Edits to a minibinder against organic hydroperoxide resistance reductase B

The target is bacterial organic hydroperoxide resistance reductase B.

Target sequence: MTIQYVDVLYTAVATAENGRDGRVATDDGKLDVIVNPPIELGGTGAGTNPEQLFAAGYSACFQSALGVVARRAKTDVSGSRVTAKVGLGKTESGGFGLTVALDVSIPNLERDAAAALVEQAHEVCPYSNATRGNVEVTLSVV

Starting binder sequence: QIERELLEEIRLKGWTIKLYRMRLGDLIYYKVEIEDPDGNIQLVYLATEKLARRAVRDKVASI

This is the structural model for those sequences.
């Protein structure tokens, strides 16, 4: 597996305290959240969790990538929505892993055109590059 | 830059399922493209051929 060189343009910094039952905050204070396990995993559900943070980041990043490829193709993606569903589970080897499903709505495109654009977005999105060859990712045009 | 090779195509009850081997440089991964009878499209990306073929079998069984 070949790791690409990255010429870093921006670095975000976040610090977690007490893991999945605690607090995560960025150094600039723009994200400052309570972390608790979801009710489905025995928690209180009073906070967010790493899977929600991953889903939030991926959905926003993928929509941004959609904009990039849309501009190249001179395609109107106004009103698009990207919904990320991040699953947490056990791997066959006994560790933990993630799955991702992205539901992408592009009202201005018919399904074939939307699917082609979504595939192009998956080729450029940094989260897609981070997951490629490792995490199961499903893209659905809705 | 991304090269793809069609490994298998199944047409069943109006569904089309295509399994591709994908190559990005030295990275090999797999794509399963699923089109339902109404034309809705889903793309599933998997790390290994074994996982991809399992996804194909599971989809065929659900049809």
């Amino acid at each position: 597996m070949t790791i690409q060189y990255v010429d870093v343009l921006y670095t975000a910094v976040a610090t977690a305290e007490n893991g999945r039952d605690g607090r995560v905050a960025t150094d600039d204070g723009k994200l400052d959240v309570i972390v608790n396990p979801p009710i489905e995993l025995g928690g209180t559900g009073a906070g967010t969790n790493p899977e929600q943070l991953f889903a939030a980041g991926y959905s926003a990043c993928f929509q941004s990538a959609l904009g990039v490829v849309a501009r190249r193709a001179k395609t109107d993606v106004s009103g698009s929505r990207v919904t990320a569903k991040v699953g947490l589970g056990k791997t066959e080897s006994g560790g933990f892993g993630l799955t991702v499903a992205l539901d992408v709505s592009i009202p201005n495109l018919e399904r074939d055109a939307a699917a082609a654009l979504v595939e192009q977005a998956h080729e450029v999105c940094p989260y897609s590059n981070a997951t490629r060859g490792n995490v199961e990712v499903t893209l659905s045009v809705v | 830059q991304i090269e793809r090779e069609l490994l298998e195509e199944i047409r069943l009850k109006g569904w089309t399922i295509k399994l591709y081997r994908m190559r990005l440089g030295d990275l090999i991964y797999y794509k399963v493209e699923i089109e339902d009878p109404d034309g809705n499209i889903q793309l599933v990306y998997l790390a290994t051929e074994k996982l991809a073929r399992r996804a194909v079998r599971d989809k065929v069984a659900s049809i």

All structures and binding changes described here are computational predictions, not experimental observations.

The first variant carries L43F and A47P. Binder L43 lies in strand 4, against target E119 and L139, and loop residue A47 rests on target G133 and N134. Against the starting design, which serves as the reference, the variant ties on predicted affinity. Both new residues keep these contacts. F43 also reaches target A115 while binder I41 loses target D112, so the ring may trade one contact for another.

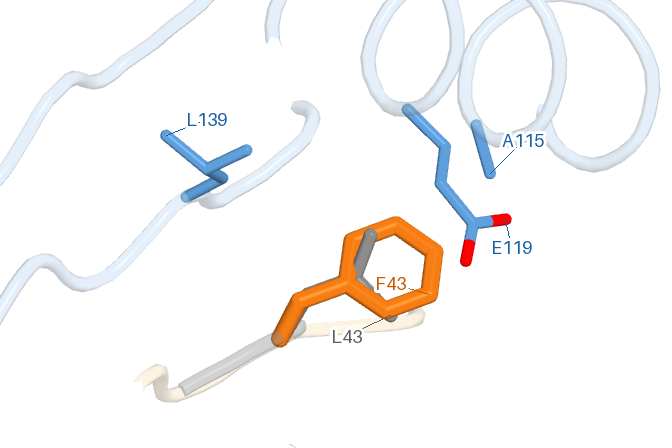
L43F is shown with target A115, E119 and L139, with the old side chain gray, the new one orange and target residues blue. In every panel, a dashed line is a polar contact in that particular model; only those that persist from model to model count as bonds in the text.

The next variant combines I2M, L24M, L27M and L43H. Binder I2 touches target E123, L24 grazes target Q4 and R132, L27 meets target M1 and R132, and L43 contacts target E119 and L139. Here the prediction is that binding deteriorates. M24 gains target E123, but M27 loses target M1, H43 no longer packs with target L139, and binder I41 leaves target D112 and A115. A polar ring may fit poorly beside the leucine, although no edit is isolated.

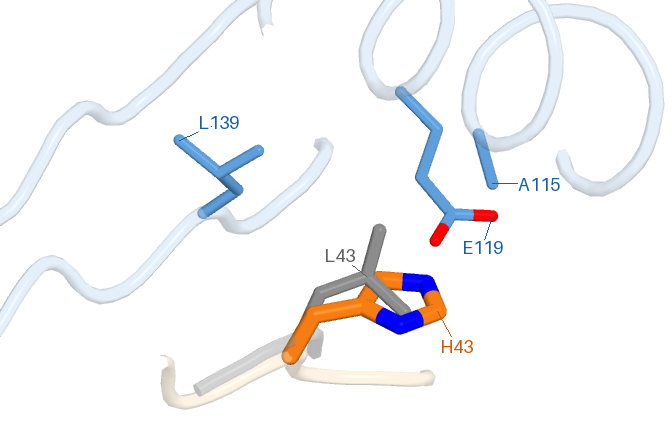
L43H is shown with target A115, E119 and L139.

D26K replaces a loop residue hydrogen-bonded to target T2, and G39D replaces a glycine at the margin of target R111 and D112. The pair is predicted to spare affinity. K26 has no lasting partner, while D39 makes a backbone hydrogen bond to target R111. The changes may offset each other, or both may matter little.

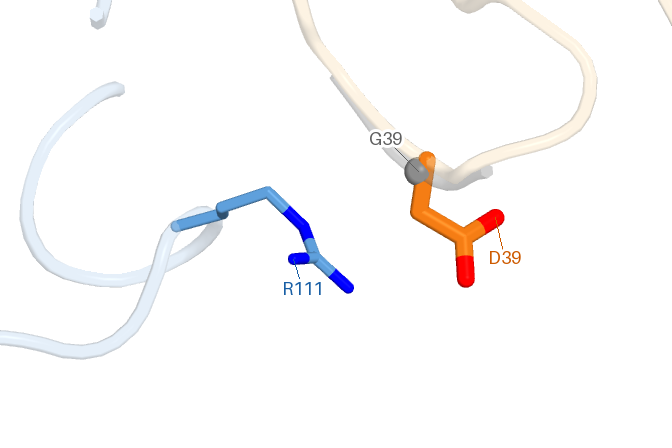
G39D is shown with target R111.

L24R alters the strand 2 residue that grazes target Q4 and R132, and Y45F alters the strand 4 ring lying against target H122 and L139. This variant wins on predicted affinity and becomes the reference. R24 hydrogen-bonds to target N129 and the backbone of target E123, despite the nearby positive charge of target R132. F45 keeps the ring contacts, and binder K31 now lies against target E119, though binder L27 loses target M1. Arginine's long polar reach and removal of the hydroxyl could each contribute.

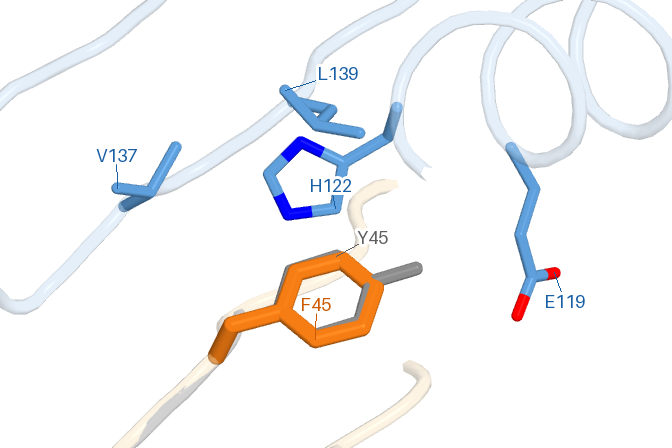
Y45F is shown with target E119, H122, V137 and L139.

R24I replaces the arginine bonded to target E123 and N129, while F45Y restores the hydroxyl on the ring beside target H122 and L139. The modelled result is that binding weakens. I24 makes no stable contact, and binder K31 loses its packing with target E119. Y45 retains the ring contacts, so the lost arginine bonds are a plausible cause, but the hydroxyl may share responsibility.

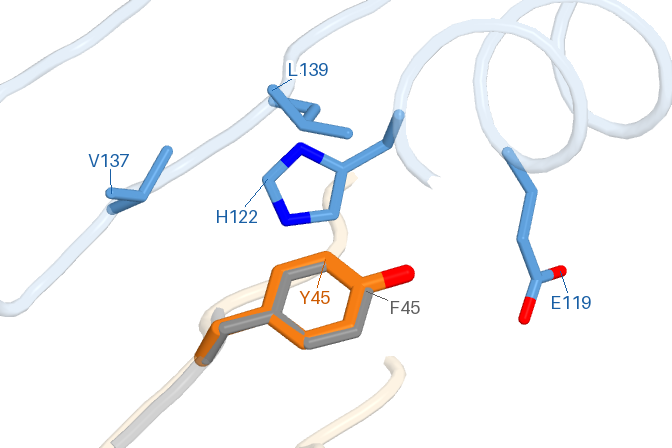
F45Y is shown with target E119, H122, V137 and L139.

Y30F changes a strand 3 residue with no regular target partner, and L43M changes the leucine against target E119 and L139. Together they boost predicted affinity, and both enter the reference. F30 stays out of contact, while M43 keeps the old partners and adds target A115. F43 also reached that alanine in a variant that only tied, so methionine's flexible, unbranched shape may matter more than the contact itself. An indirect effect of F30 remains possible.

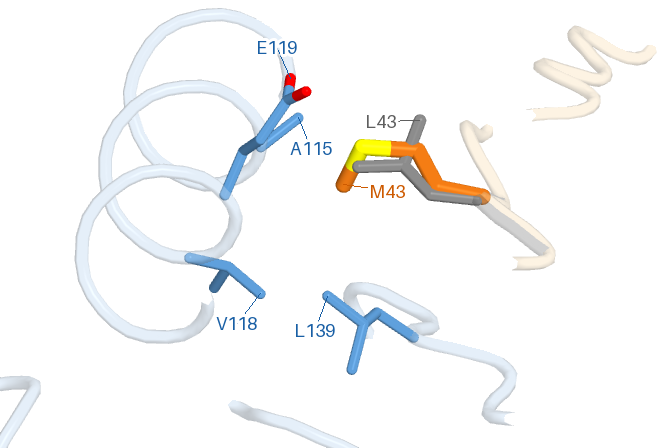
L43M is shown with target A115, V118, E119 and L139.

D26A, Y29T, D38G and A47V follow. Binder D26 now only brushes target T2, Y29 rests on target R132, D38 makes a backbone hydrogen bond to target R111, and A47 touches target G133 and N134. Against the reference, the variant loses on predicted affinity. V47 keeps its partners, but T29 leaves target R132, G38 loses the hydrogen bond, and binder E35 approaches the like-charged target D112. These changes probably outweigh a new salt bridge from binder R24 to target E123.

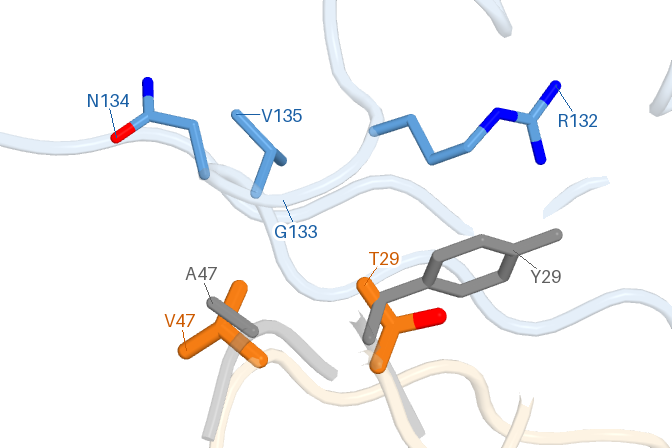
A47V and Y29T are shown with target R132, G133, N134 and V135.

Another variant joins R4N, M22F, I41A and F45M. Binder R4 has no settled contact and M22 skims target E119, whereas I41 sits on target D112 and A115, and F45 on target H122 and L139. The prediction is that binding deteriorates sharply. The complex cannot be modelled reliably, so new contacts are unknown. Shrinking I41 and removing the F45 ring together could deprive strand 4 of much of its nonpolar support.

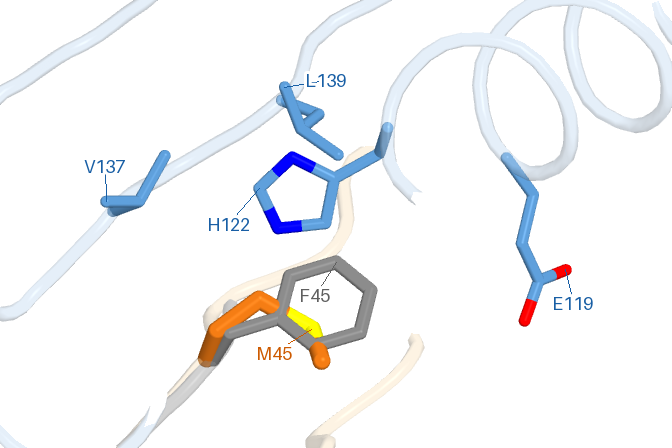
F45M is shown with target E119, H122, V137 and L139.

I2V shortens the side chain touching target E123, and V44I lengthens the one lying across target E136 and T138. These edits leave predicted affinity about the same. Each keeps its partners, suggesting that both sites tolerate a small size change within the beta-branched, nonpolar residues.

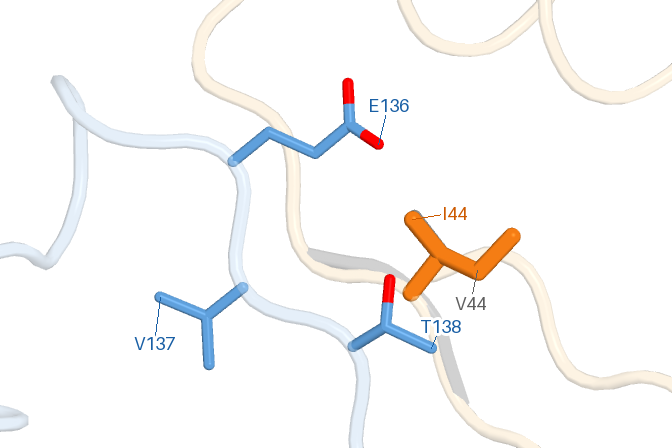
V44I is shown with target E136, V137 and T138.

D26F replaces the aspartate that brushes target T2, and L46R replaces the leucine against target E136. The variant loses heavily on predicted affinity. R46 forms a salt bridge with target E136, but binder V44 loses that glutamate, binder A47 loses target N134, and F26 finds no stable partner. The arginine may disturb its neighbors' packing, or the phenylalanine may suit its loop poorly.

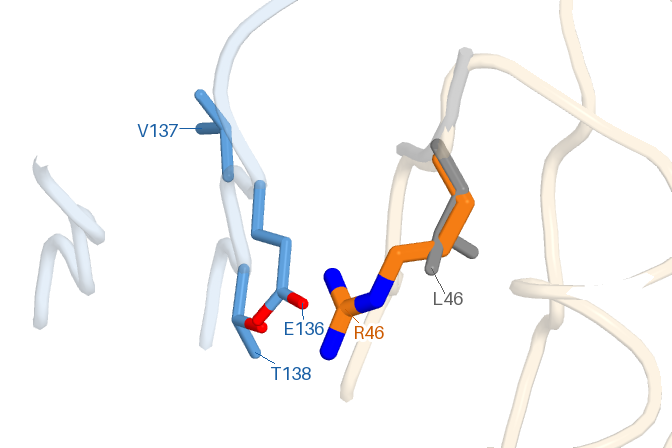
L46R is shown with target E136, V137 and T138.

D38E lengthens the residue with the backbone hydrogen bond to target R111, and V44I again extends the valine on target E136 and T138. In the model, binding holds steady. Both sets of contacts persist, as is reasonable for conservative edits, particularly where the bond involves backbone.

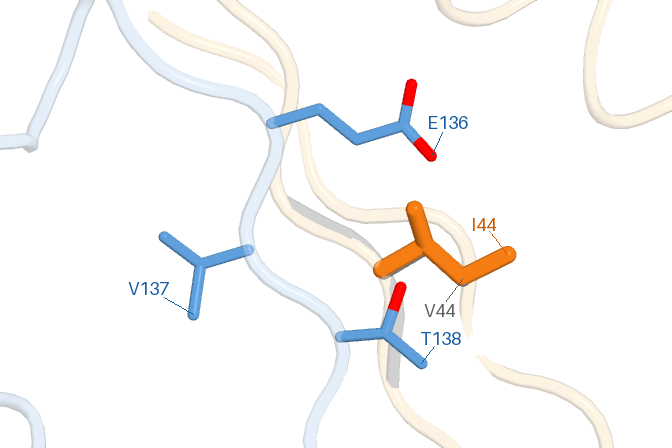
V44I is shown with target E136, V137 and T138.

Q42T and V44L both fall in strand 4. Binder Q42 rests on target T138 and hydrogen-bonds to target S140, while V44 spans target E136 and T138. The pair compromises predicted affinity. T42 keeps the hydrogen bond but loses target T138, and L44 loses target E136, although binder L27 regains target M1. Since isoleucine is tolerated at 44, branching near the backbone may matter there, as may glutamine's length at 42.

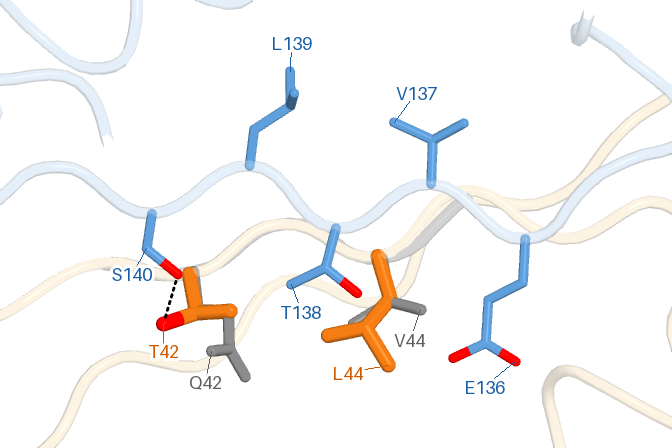
Q42T and V44L are shown with target E136, V137, T138, L139 and S140.

M43I replaces the methionine contacting target A115, E119 and L139, and F45Y modifies the ring against target H122 and L139. The variant falls behind the reference in predicted affinity. Y45 adds a hydrogen bond to target E119, but I43 packs with only that glutamate, though its backbone pairing survives. Isoleucine probably lacks the reach to cover the nonpolar patch, and the new bond evidently does not compensate.

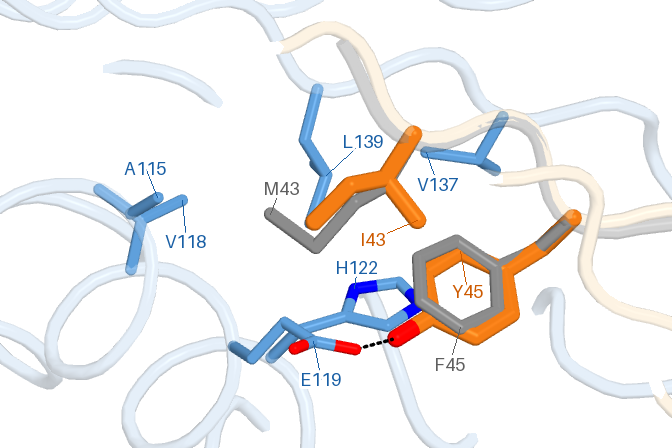
F45Y and M43I are shown with target A115, V118, E119, H122, V137 and L139.

I2K, R4A, D26F and M43Q come next. Binder I2 touches target E123, R4 has no regular partner, D26 is marginally in contact with target T2, and M43 covers target A115, E119 and L139. The computed outcome is that binding deteriorates greatly. K2 forms salt bridges with target E119 and E123, and F26 meets target T2, but Q43 stops packing with target A115 and L139. A polar amide there is a likely liability. However, D26F also accompanied an earlier large drop and may contribute.

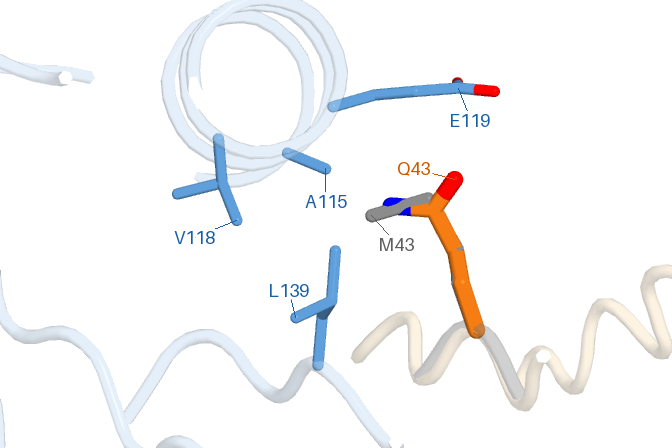
M43Q is shown with target A115, V118, E119 and L139.

I2Y replaces the isoleucine on target E123, and Y29E replaces the ring on target R132. These edits are predicted to reduce affinity. Y2 keeps its contact and hydrogen-bonds to target R132, and E29 forms a salt bridge with the same arginine, while binder A47 loses target N134. Polar bonds, which compete with water, may be a poor exchange for an aromatic face against arginine.

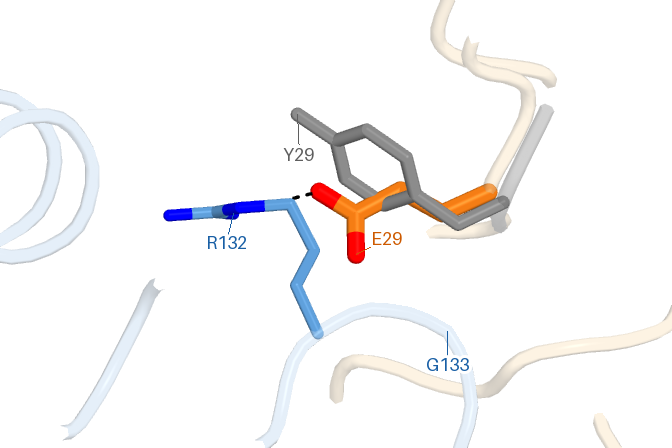
Y29E is shown with target R132 and G133.

D26E, E35K, D38E and K50R are made together. Binder D26 brushes target T2, D38 has its backbone hydrogen bond to target R111, and neither E35 in strand 3 nor K50 in the helix has a lasting partner. The variant wins on predicted affinity, and all four edits pass into the reference. K35 forms a salt bridge with target D112, R50 forms one with target E92, and binder I41 gains target R111. E38 keeps its bond, and E26 is out of contact. The new charge pairs, added without sacrificing packing, are the likeliest explanation, though neither is tested alone.

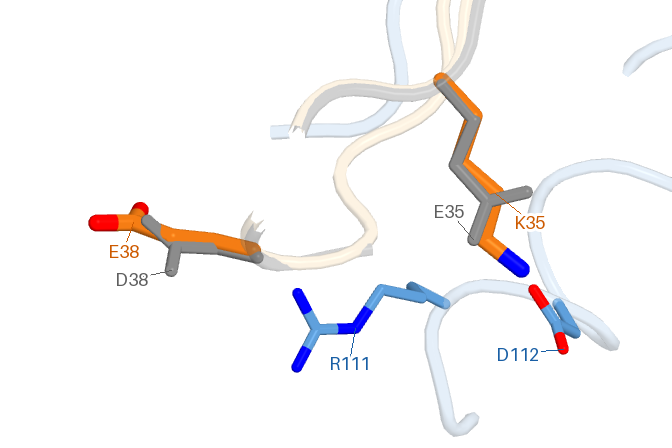
D38E and E35K are shown with target R111 and D112.

L27I, I41H, F45A and R50E each alter a contact residue. Binder L27 touches target R132, I41 covers target R111, D112 and A115, F45 lies against target H122 and L139, and R50 pairs with target E92. The combination severely compromises predicted affinity, and no trustworthy bound structure emerges. Plausible causes include lost nonpolar packing at 41 and 45 and a negative charge facing target E92.

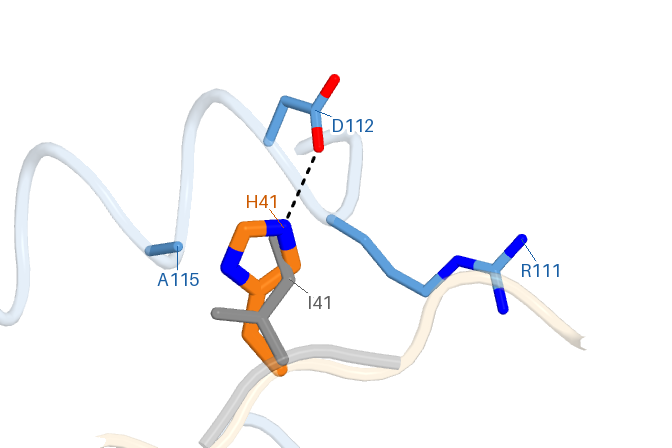
I41H is shown with target R111, D112 and A115.

Q1S and D58E change the binder's first residue and a helix residue, neither in sustained contact with the target. Against the reference, the variant ties on predicted affinity. S1 and E58 also stay out of contact, which probably explains the tie.

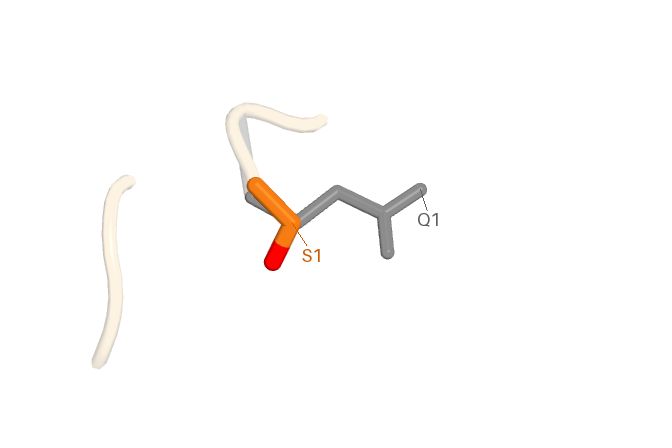
Q1S is shown with no target residue near enough to be drawn.

The best design carries L24R, D26E, Y30F, E35K, D38E, L43M, Y45F and K50R. It is predicted to bind far better than the starting design, and its interface is modelled with confidence.

Final binder sequence: QIERELLEEIRLKGWTIKLYRMRRGELIYFKVEIKDPEGNIQMVFLATERLARRAVRDKVASI

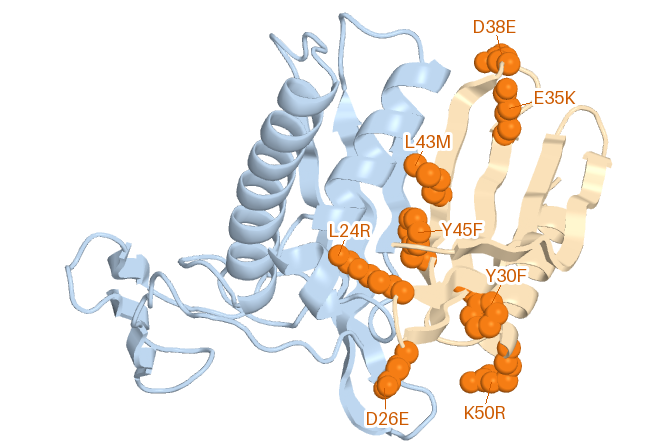
The final complex is shown with the target pale blue, the binder pale orange and side chains that differ from the start as orange spheres.

The predictions favor a binder whose strand 4 pairs with the target's terminal strand, through backbone hydrogen bonds from binder 41, 43 and 45 to target V141, L139 and V137. These positions appear to need substantial nonpolar side chains: isoleucine at 41 over target A115, methionine at 43 reaching target A115 and L139, and phenylalanine at 45 against target H122 and L139. Alongside them, the predictions favor glutamine at 42, valine or isoleucine at 44, and leucine at 46.

Around this strand, the favored binder has tyrosine at 29 against target R132, arginine at 24 bonding to target N129 and the E123 backbone, and positive residues at 31, 35 and 50 facing target E119, D112 and E92. The predictions argue against polar residues or isoleucine at 43, small or polar replacements at 41 and 45, phenylalanine at 26, and salt bridges gained at the expense of packing. Because every variant combines edits, these preferences for individual positions remain inferences.